Designing a minibinder against an outer membrane lipoprotein-sorting protein

The surface covered by this binder is a broad face of beta strands, bordered by helices and loops, where exposed hydrophobic side chains mingle with serines, threonines and lysines. It belongs to an outer membrane lipoprotein-sorting protein from an Acidobacteriota bacterium.

Target sequence: MCFQSKLQIAALCGALLITTACGSLPKKDENTPSSSSSTSTADAPILAASADPRADVVKAMKASLDAKSFRKRMTTTNSSGSNINSTIEFVAPNRAHITQDMNLSSGSIVKKEMIITDKDSYVKNGDASWQKSPMDLGDLLAQFRDPKIIDSLTEKAEVKYLGADTLDGVPMLVYQYTIKDLLGKGNNMVTKAWIGTTDSLPHQTESETDMDMGTGKIIHSKSTVIYYDYNADIKIEPPTL

The starting binder had 67 residues and three helices: MTREEKKNFLAVVYFVMGPDFIGGDEAVDVLADSFKKYGVIPPDPDESAEAERDRVRRELMEYLTGQ

Backbone model:
Amino acid sequence: MCFQSKLQIAALCGALLITTACGSLPKKDENTPSSSSSTSTADAPILAASADPRADVVKAMKASLDAKSFRKRMTTTNSSGSNINSTIEFVAPNRAHITQDMNLSSGSIVKKEMIITDKDSYVKNGDASWQKSPMDLGDLLAQFRDPKIIDSLTEKAEVKYLGADTLDGVPMLVYQYTIKDLLGKGNNMVTKAWIGTTDSLPHQTESETDMDMGTGKIIHSKSTVIYYDYNADIKIEPPTL
Amino acid sequence: MTREEKKNFLAVVYFVMGPDFIGGDEAVDVLADSFKKYGVIPPDPDESAEAERDRVRRELMEYLTGQ
């Protein structure tokens, strides 16, 4: 039975705000074959931007579907005055440990923690005890590993290559993609994505989205996602009840 | 589905797809099937696929605003 890969790359759908990172290096021609790095992991590809930015983004998104595991941190703010800060540990195809702090515009903080295993899913709301979820949340995680989802997303997007950059000294290629009219005419999602040149994987996205909530009121959302610890040995265990 | 169960479901969707997870139509169609399975939205046989996607996307956006 094959796993259908889901949107670890969905986070590439989101984020644009820009930070033009300080520390841009002069572009170098990085097309030198990696024959000098002849061990298996030392043979990691050196990604160079192609004439087809859409294909570059698709390739990176699909490469992340092969990751055994990763961690990510997510921050979303919006014009209603609330924000969400979350962390995720993921082990393919269907295990996750999720924490979330939602800061409401009232000043209240709502905390949630979730553990999803291949057998069961558990939720802890604030200081309450862990409870078993009746929903198959692991199946949901697995469904989003289908590469067709990536094809569908990128088909709607206008994609540009923005140039080279670095994140913490690691060389990146930066892309922007735009999905127009996502929720209502004139309401766009614009995403900036940092793709690692040595691993061909997404490392960061920044998105900005306008959405018509069905009344003509527009909510503006800004998001940052940071991916790290690709293929680390992550253990996700059921909680102690 | 209780209101709290709906929030738990949407939290996972947000984490899987990312903060702007209302991306391409295939992803939203997978969500729509799950939403109907768990009672997040009712099925509507007279609704176009595009209108159904809009309902799903609004559910996700309401979650992001803390509703």
């Amino acid at each position: 039975m094959c796993f259908q890969s889901k949107l670890q790359i969905a986070a590439l759908c989101g984020a644009l705000l820009i930070t033009t990172a300080c520390g841009s290096l002069p572009k170098k021609d990085e097309n030198t074959p990696s024959s000098s790095s002849s061990t298996s992991t030392a043979d990691a590809p050196i990604l160079a931007a192609s004439a087809d930015p859409r294909a570059d983004v698709v390739k990176a998104m699909k490469a992340s579907l092969d990751a055994k595991s990763f961690r990510k941190r997510m921050t979303t703010t919006n014009s209603s005055g609330s924000n969400i800060n979350s962390t995720i540990e993921f082990v393919a195809p269907n295990r996750a440990h999720i924490t979330q702090d939602m800061n409401l515009s009232s000043g209240s903080i709502v905390k949630k923690e979730m553990i999803i295993t291949d057998k069961d899913s558990y939720v802890k709301n604030g200081d309450a005890s862990w409870q078993k979820s009746p929903m198959d949340l692991g199946d949901l995680l697995a469904q989003f590993r289908d590469p067709k989802i990536i094809d569908s997303l990128t088909e709607k997007a206008e994609v540009k290559y923005l140039g080279a950059d670095t994140l913490d000294g690691v060389p990146m290629l930066v892309y922007q993609y735009t999905i127009k009219d996502l929720l209502g005419k004139g309401n766009n999602m614009v995403t900036k994505a940092w793709i690692g040149t040595t691993d061909s994987l997404p490392h960061q996205t920044e998105s900005e989205t306008d959405m018509d909530m069905g009344t003509g009121k527009i909510i503006h959302s800004k998001s940052t996602v940071i991916y790290y610890d690709y293929n680390a040995d992550i253990k996700i265990e059921p909680p102690t009840l | 589905m209780t209101r709290e169960e709906k929030k738990n479901f949407l939290a996972v969707v947000y984490f899987v797809m990312g903060p702007d997870f209302i991306g391409g139509d295939e992803a939203v169609d997978v969500l729509a099937d799950s939403f109907k399975k768990y009672g997040v939205i009712p099925p509507d046989p007279d609704e176009s696929a595009e209108a159904e996607r809009d309902r799903v996307r609004r559910e996700l956006m309401e979650y992001l605003t803390g509703q």

All structures and binding outcomes here were computational estimates, and none was measured. Each variant was made from the running best, initially the starting binder, and compared with it. Every change refers to a binder position.

1. G66V replaced a loop glycine near the binder's C terminus that only grazed the target's S82, M102 and L104. Predicted binding was essentially unchanged, so the starting design stayed. The valine found no steady partner, which suggested that added hydrophobic bulk had little to work with here.

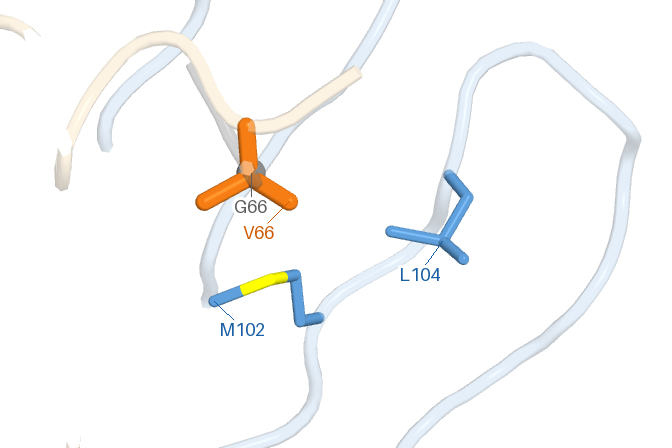
G66V near target M102 and L104, with the old side chain in gray, the new one in orange and target residues in blue. Dashes in these pictures mark polar contacts in a single prediction; the text follows the consensus of the predictions, so the two can differ.

2. D54L removed a charge from helix 3, where the aspartate rested against the target's L183. The variant ranked about level and was set aside. Leucine met the same L183, so the seemingly better chemical match brought no additional partner.

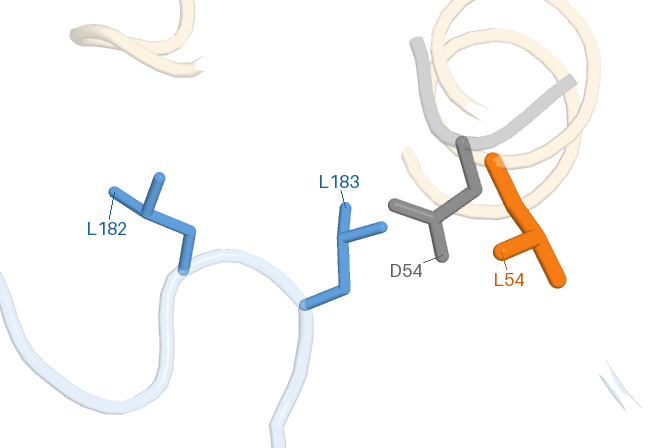
D54L beside target L182 and L183.

3. D25F changed a helix 2 aspartate that made a salt bridge with the target's K156 and a backbone hydrogen bond to its S152. Predicted affinity was lower. The pose shifted and the phenylalanine had no lasting contact, so the likely cost was giving up polar bonds with nothing in their place.

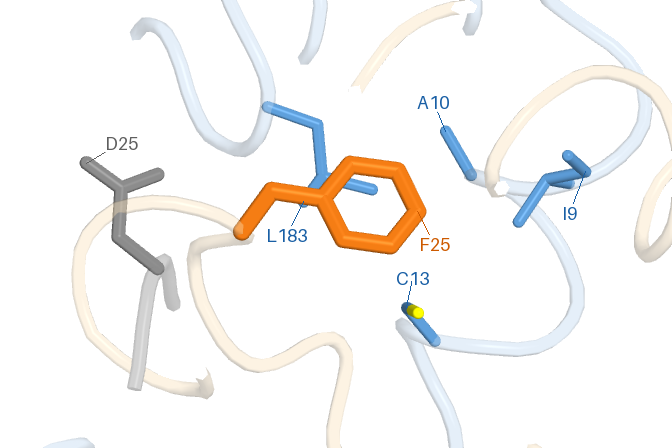
D25F with target I9, A10, C13 and L183, the old binder laid onto the new pose.

4. D20E lengthened an acidic residue in the loop after helix 1, where aspartate touched the target's M189 and hydrogen-bonded to its S207. Predicted binding improved, and this became the running best. Glutamate hydrogen-bonded to target T205 and Y227, made a backbone hydrogen bond to Y177, and lay against V225. The extra methylene probably brought the carboxylate within reach of those hydroxyls.

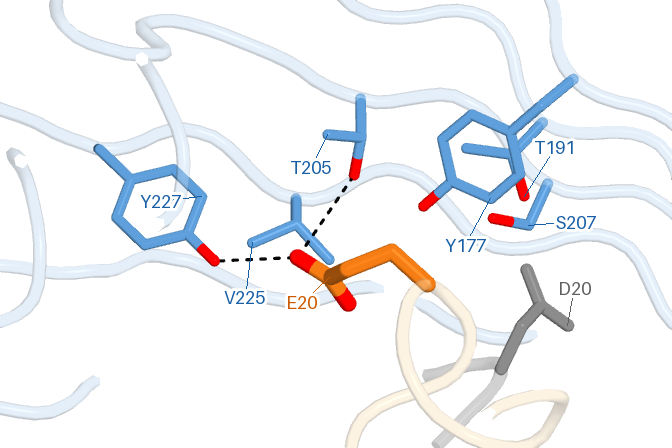
D20E among target Y177, T191, T205, S207, V225 and Y227, the old binder laid onto the new pose.

5. N8D+F15N+G24S altered helix 1 and the following loop. Binder N8 had hydrogen-bonded to target K112, F15 had nestled among target F70, K72, I88, F90 and L141, and G24 had skimmed target S152 and L153. The variant scored about the same and was not kept. D8 formed a salt bridge with K112, N15 hydrogen-bonded to target S86 and Q100, and S24 bonded to the backbone of target I149. These polar gains may have offset lost hydrophobic packing.

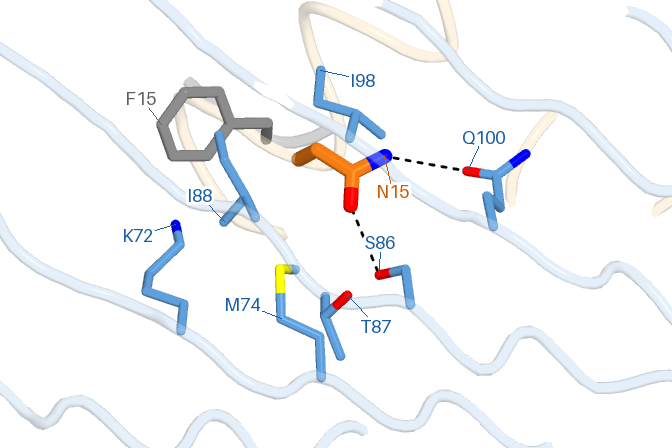
F15N with target K72, M74, S86, I88, I98 and Q100.

6. Y63I replaced a helix 3 tyrosine that lay on the target's I84 and M102 and hydrogen-bonded to its Q100. This was computed to be unfavorable. Isoleucine held no steady contact and the pose moved, presumably because a short, branched side chain supplied neither the ring's reach nor its hydroxyl.

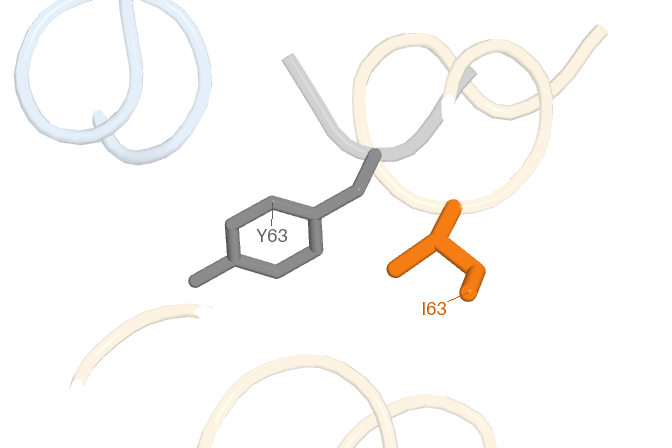
Y63I, the old binder laid onto the new pose, with no target residue close enough to draw.

7. F15Y+I22A+Y38H changed the phenylalanine by target I88 and F90, a loop isoleucine loosely touching target L182 and M189, and a helix 2 tyrosine that contacted target M135 and the D136 backbone. Predicted binding was sharply reduced. In a shifted pose, Y15 hydrogen-bonded to target Q100, A22 remained peripheral and H38 kept the tyrosine's contacts. Binder Y14 lost its hold on target T76, but no single change could be blamed.

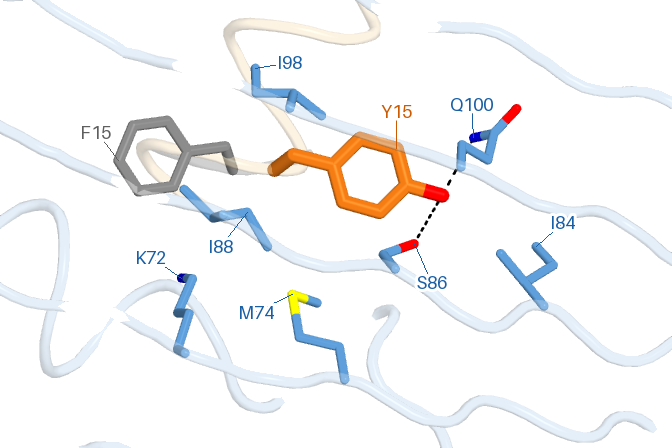
F15Y with target K72, M74, I84, S86, I88, I98 and Q100.

8. S34L+Y38T+R58W involved a helix 2 serine at the fringe of target L140 and Q143, the same Y38, and a helix 3 arginine bonded to the target's D212 backbone. The variant ranked far lower. L34 reached target L140 and W58 spread over target M211, D212 and M213, while T38 still touched M135. The pose shifted and the hydrogen bonds from binder positions 38 and 58 disappeared, losses that may have outweighed the new packing.

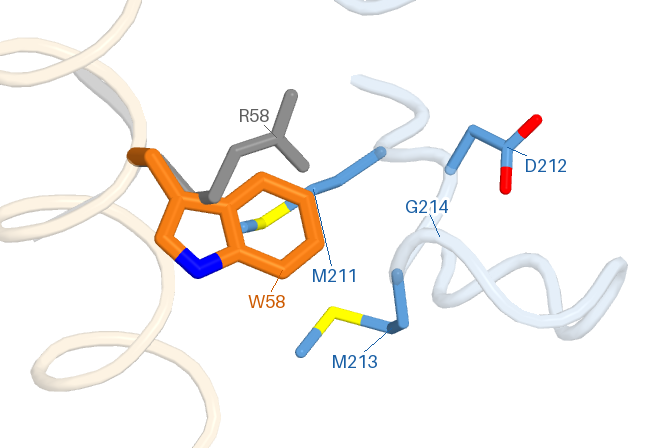
R58W against target M211, D212, M213 and G214.

9. A11G+I22T+E50I replaced a helix 1 alanine lightly touching target Q100, K112 and M114, the loosely placed I22, and a helix 3 glutamate paired with target K156. It scored far below the running best. The complex could not be modelled with confidence, leaving no new contacts to interpret. A helix loosened by glycine or the missing salt bridge were both possible causes.

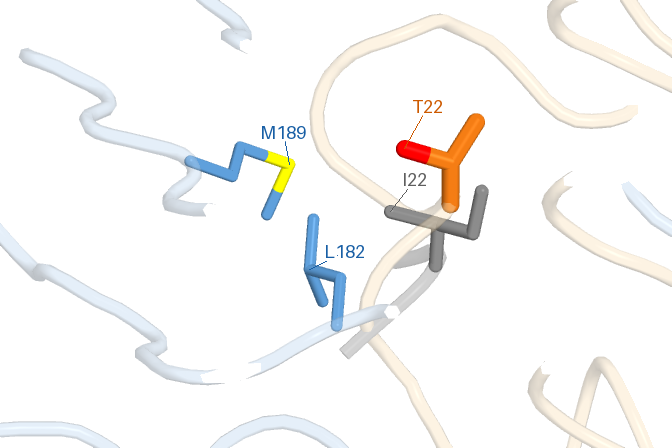
I22T near target L182 and M189.

10. Y14V shortened a helix 1 residue that covered the target's M74, T76 and I84 and hydrogen-bonded to T76. Predicted affinity fell. Valine only brushed M74, apparently too small to span this part of the sheet and unable to replace the hydrogen bond.

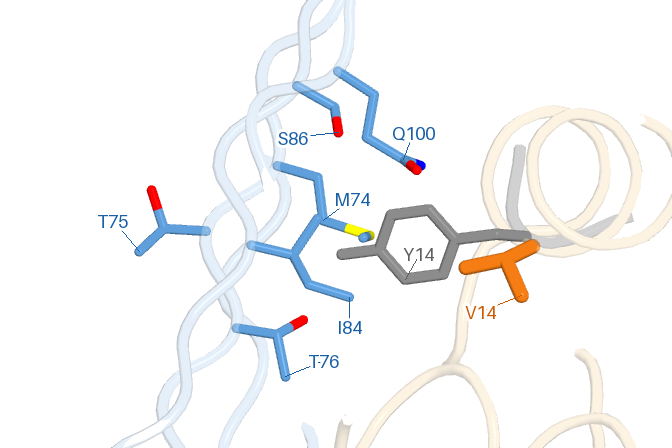
Y14V over target M74, T76, I84, S86 and Q100.

11. A27L enlarged a helix 2 alanine in faint contact with the target's F144, I149 and S152. The change was computed to be strongly unfavorable. Leucine did pack against F144 and I149, but binder Y14 and F15 lost some of their packing on the strands. The extra bulk may have disturbed the seating of helix 1, although the contacts did not explain so large a drop.

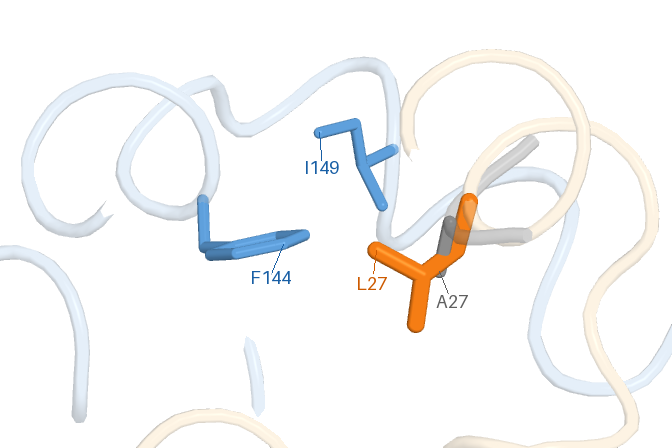
A27L beside target F144 and I149.

12. N8D+I22Y+V30I changed the asparagine bonded to target K112, the isoleucine near target L182 and M189, and a helix 2 valine resting on target Q143, F144 and I149. The variant ranked higher and became the running best, with E20 retained. D8 made a salt bridge with K112, I30 kept the valine's partners, and Y22 touched the target only lightly. The pose also shifted, with binder F9 leaving target M135 and L140. Credit belonged to the combination, particularly as N8D had also appeared in a variant that made no headway.

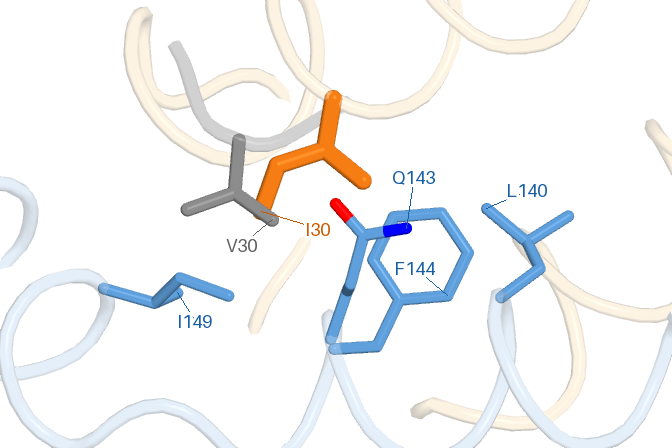
V30I with target L140, Q143, F144 and I149.

13. E20L replaced the loop glutamate, which in the current pose hydrogen-bonded to the target's Y227. Predicted affinity was much lower. Leucine merely grazed target L153, and the binder shifted. Together with the earlier aspartate, this suggested that the site preferred a hydrogen-bond acceptor with enough reach.

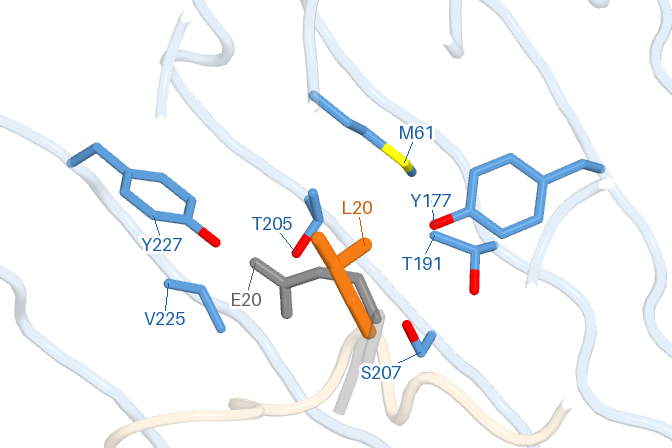
E20L with target M61, Y177, T205, S207, V225 and Y227.

14. F9N exchanged a helix 1 ring that now lay across the target's K112, M114, V123 and N125. Predicted binding held about steady, and the running best stayed. Asparagine hydrogen-bonded to K112 and touched target M114, V123 and M135, so this mixed surface seemed to accept either kind of side chain.

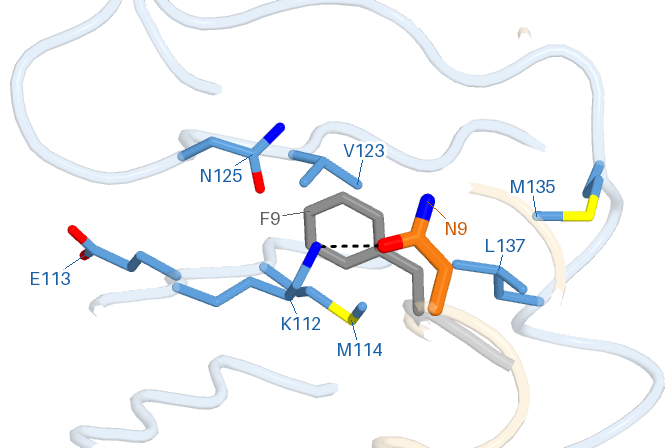
F9N with target K112, M114, V123, N125 and M135.

15. L10Q+G23N+R58H changed a helix 1 leucine seated on target M135 and L140, a loop glycine at the edge of target L182 and L183, and the arginine now just skirting target D212 to G214. Predicted binding dropped steeply. The binder took a different pose, in which N23 hydrogen-bonded to the backbone of target K180, D181 and L183, while Q10 and H58 had no stable partners. Losing the leucine's packing or the glycine's flexibility could have contributed, but neither was tested alone.

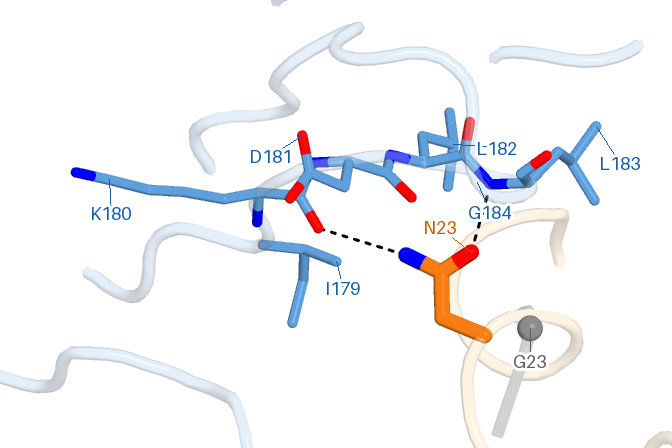
G23N beside target I179 through G184, the old binder laid onto the new pose.

16. F15H+P19K+F21M replaced a phenylalanine now only glancing off target M74 and Q100, a loop proline on target S207, S223 and V225, and a loop phenylalanine against target M61 and I150. The variant ranked about level and was not adopted. H15 rested on target M74 and I84, K19 hydrogen-bonded to S223, and M21 moved to target I149 and L153, apparently an even exchange of contacts.

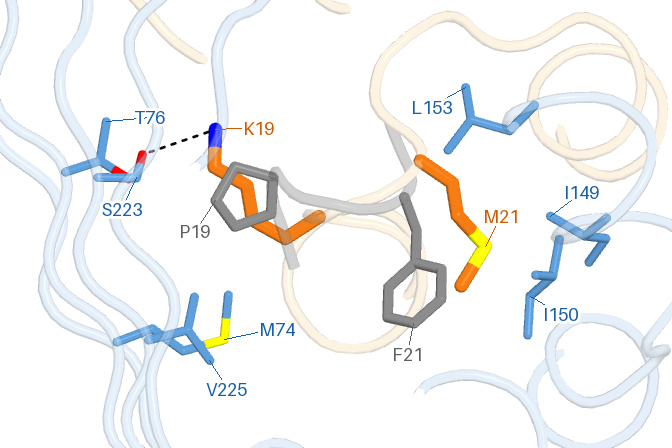
P19K+F21M with target M74, T76, I149, I150, L153, S223 and V225.

The best design overall was variant 12, which carried N8D+D20E+I22Y+V30I and ranked far above the start, with a confidently predicted interface.

Final sequence: MTREEKKDFLAVVYFVMGPEFYGGDEAVDILADSFKKYGVIPPDPDESAEAERDRVRRELMEYLTGQ

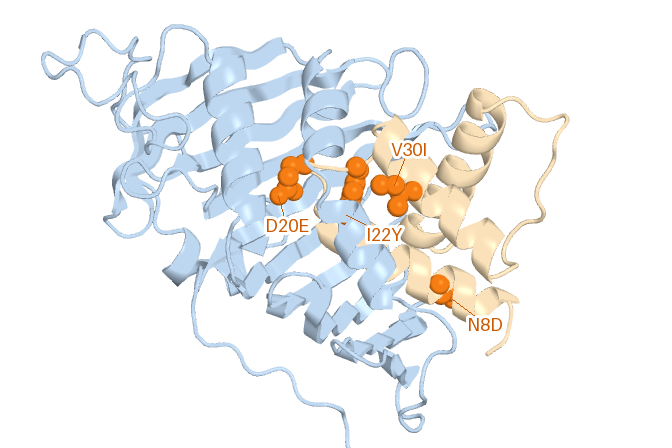
The final complex, with the target in pale blue, the binder in pale orange and side chains that differ from the start as orange spheres.

For this target, the predictions favored hydrophobic coverage held in place by well-positioned polar groups. In the final model, binder L10, V13, M17 and I30 covered the target's hydrophobic stretch from M135 to I149, V16 met target I88 and I98, and M61 and L64 lay by target M211. Single changes supported a glutamate at binder position 20, reaching target Y227, and a tyrosine at 63, bonding to target Q100. They also favored keeping tyrosine at 14, aspartate at 25 and a small residue at 27, though these were tested before the last improvement shifted the pose. Aspartate at 8, facing target K112, was supported only in combination with Y22 and I30.

Binder positions 9, 54 and 66 tolerated the replacements tried. The predictions argued against swapping hydrogen-bonding side chains for purely hydrophobic ones, shrinking the tyrosines at 14 and 63, and adding bulk at 27.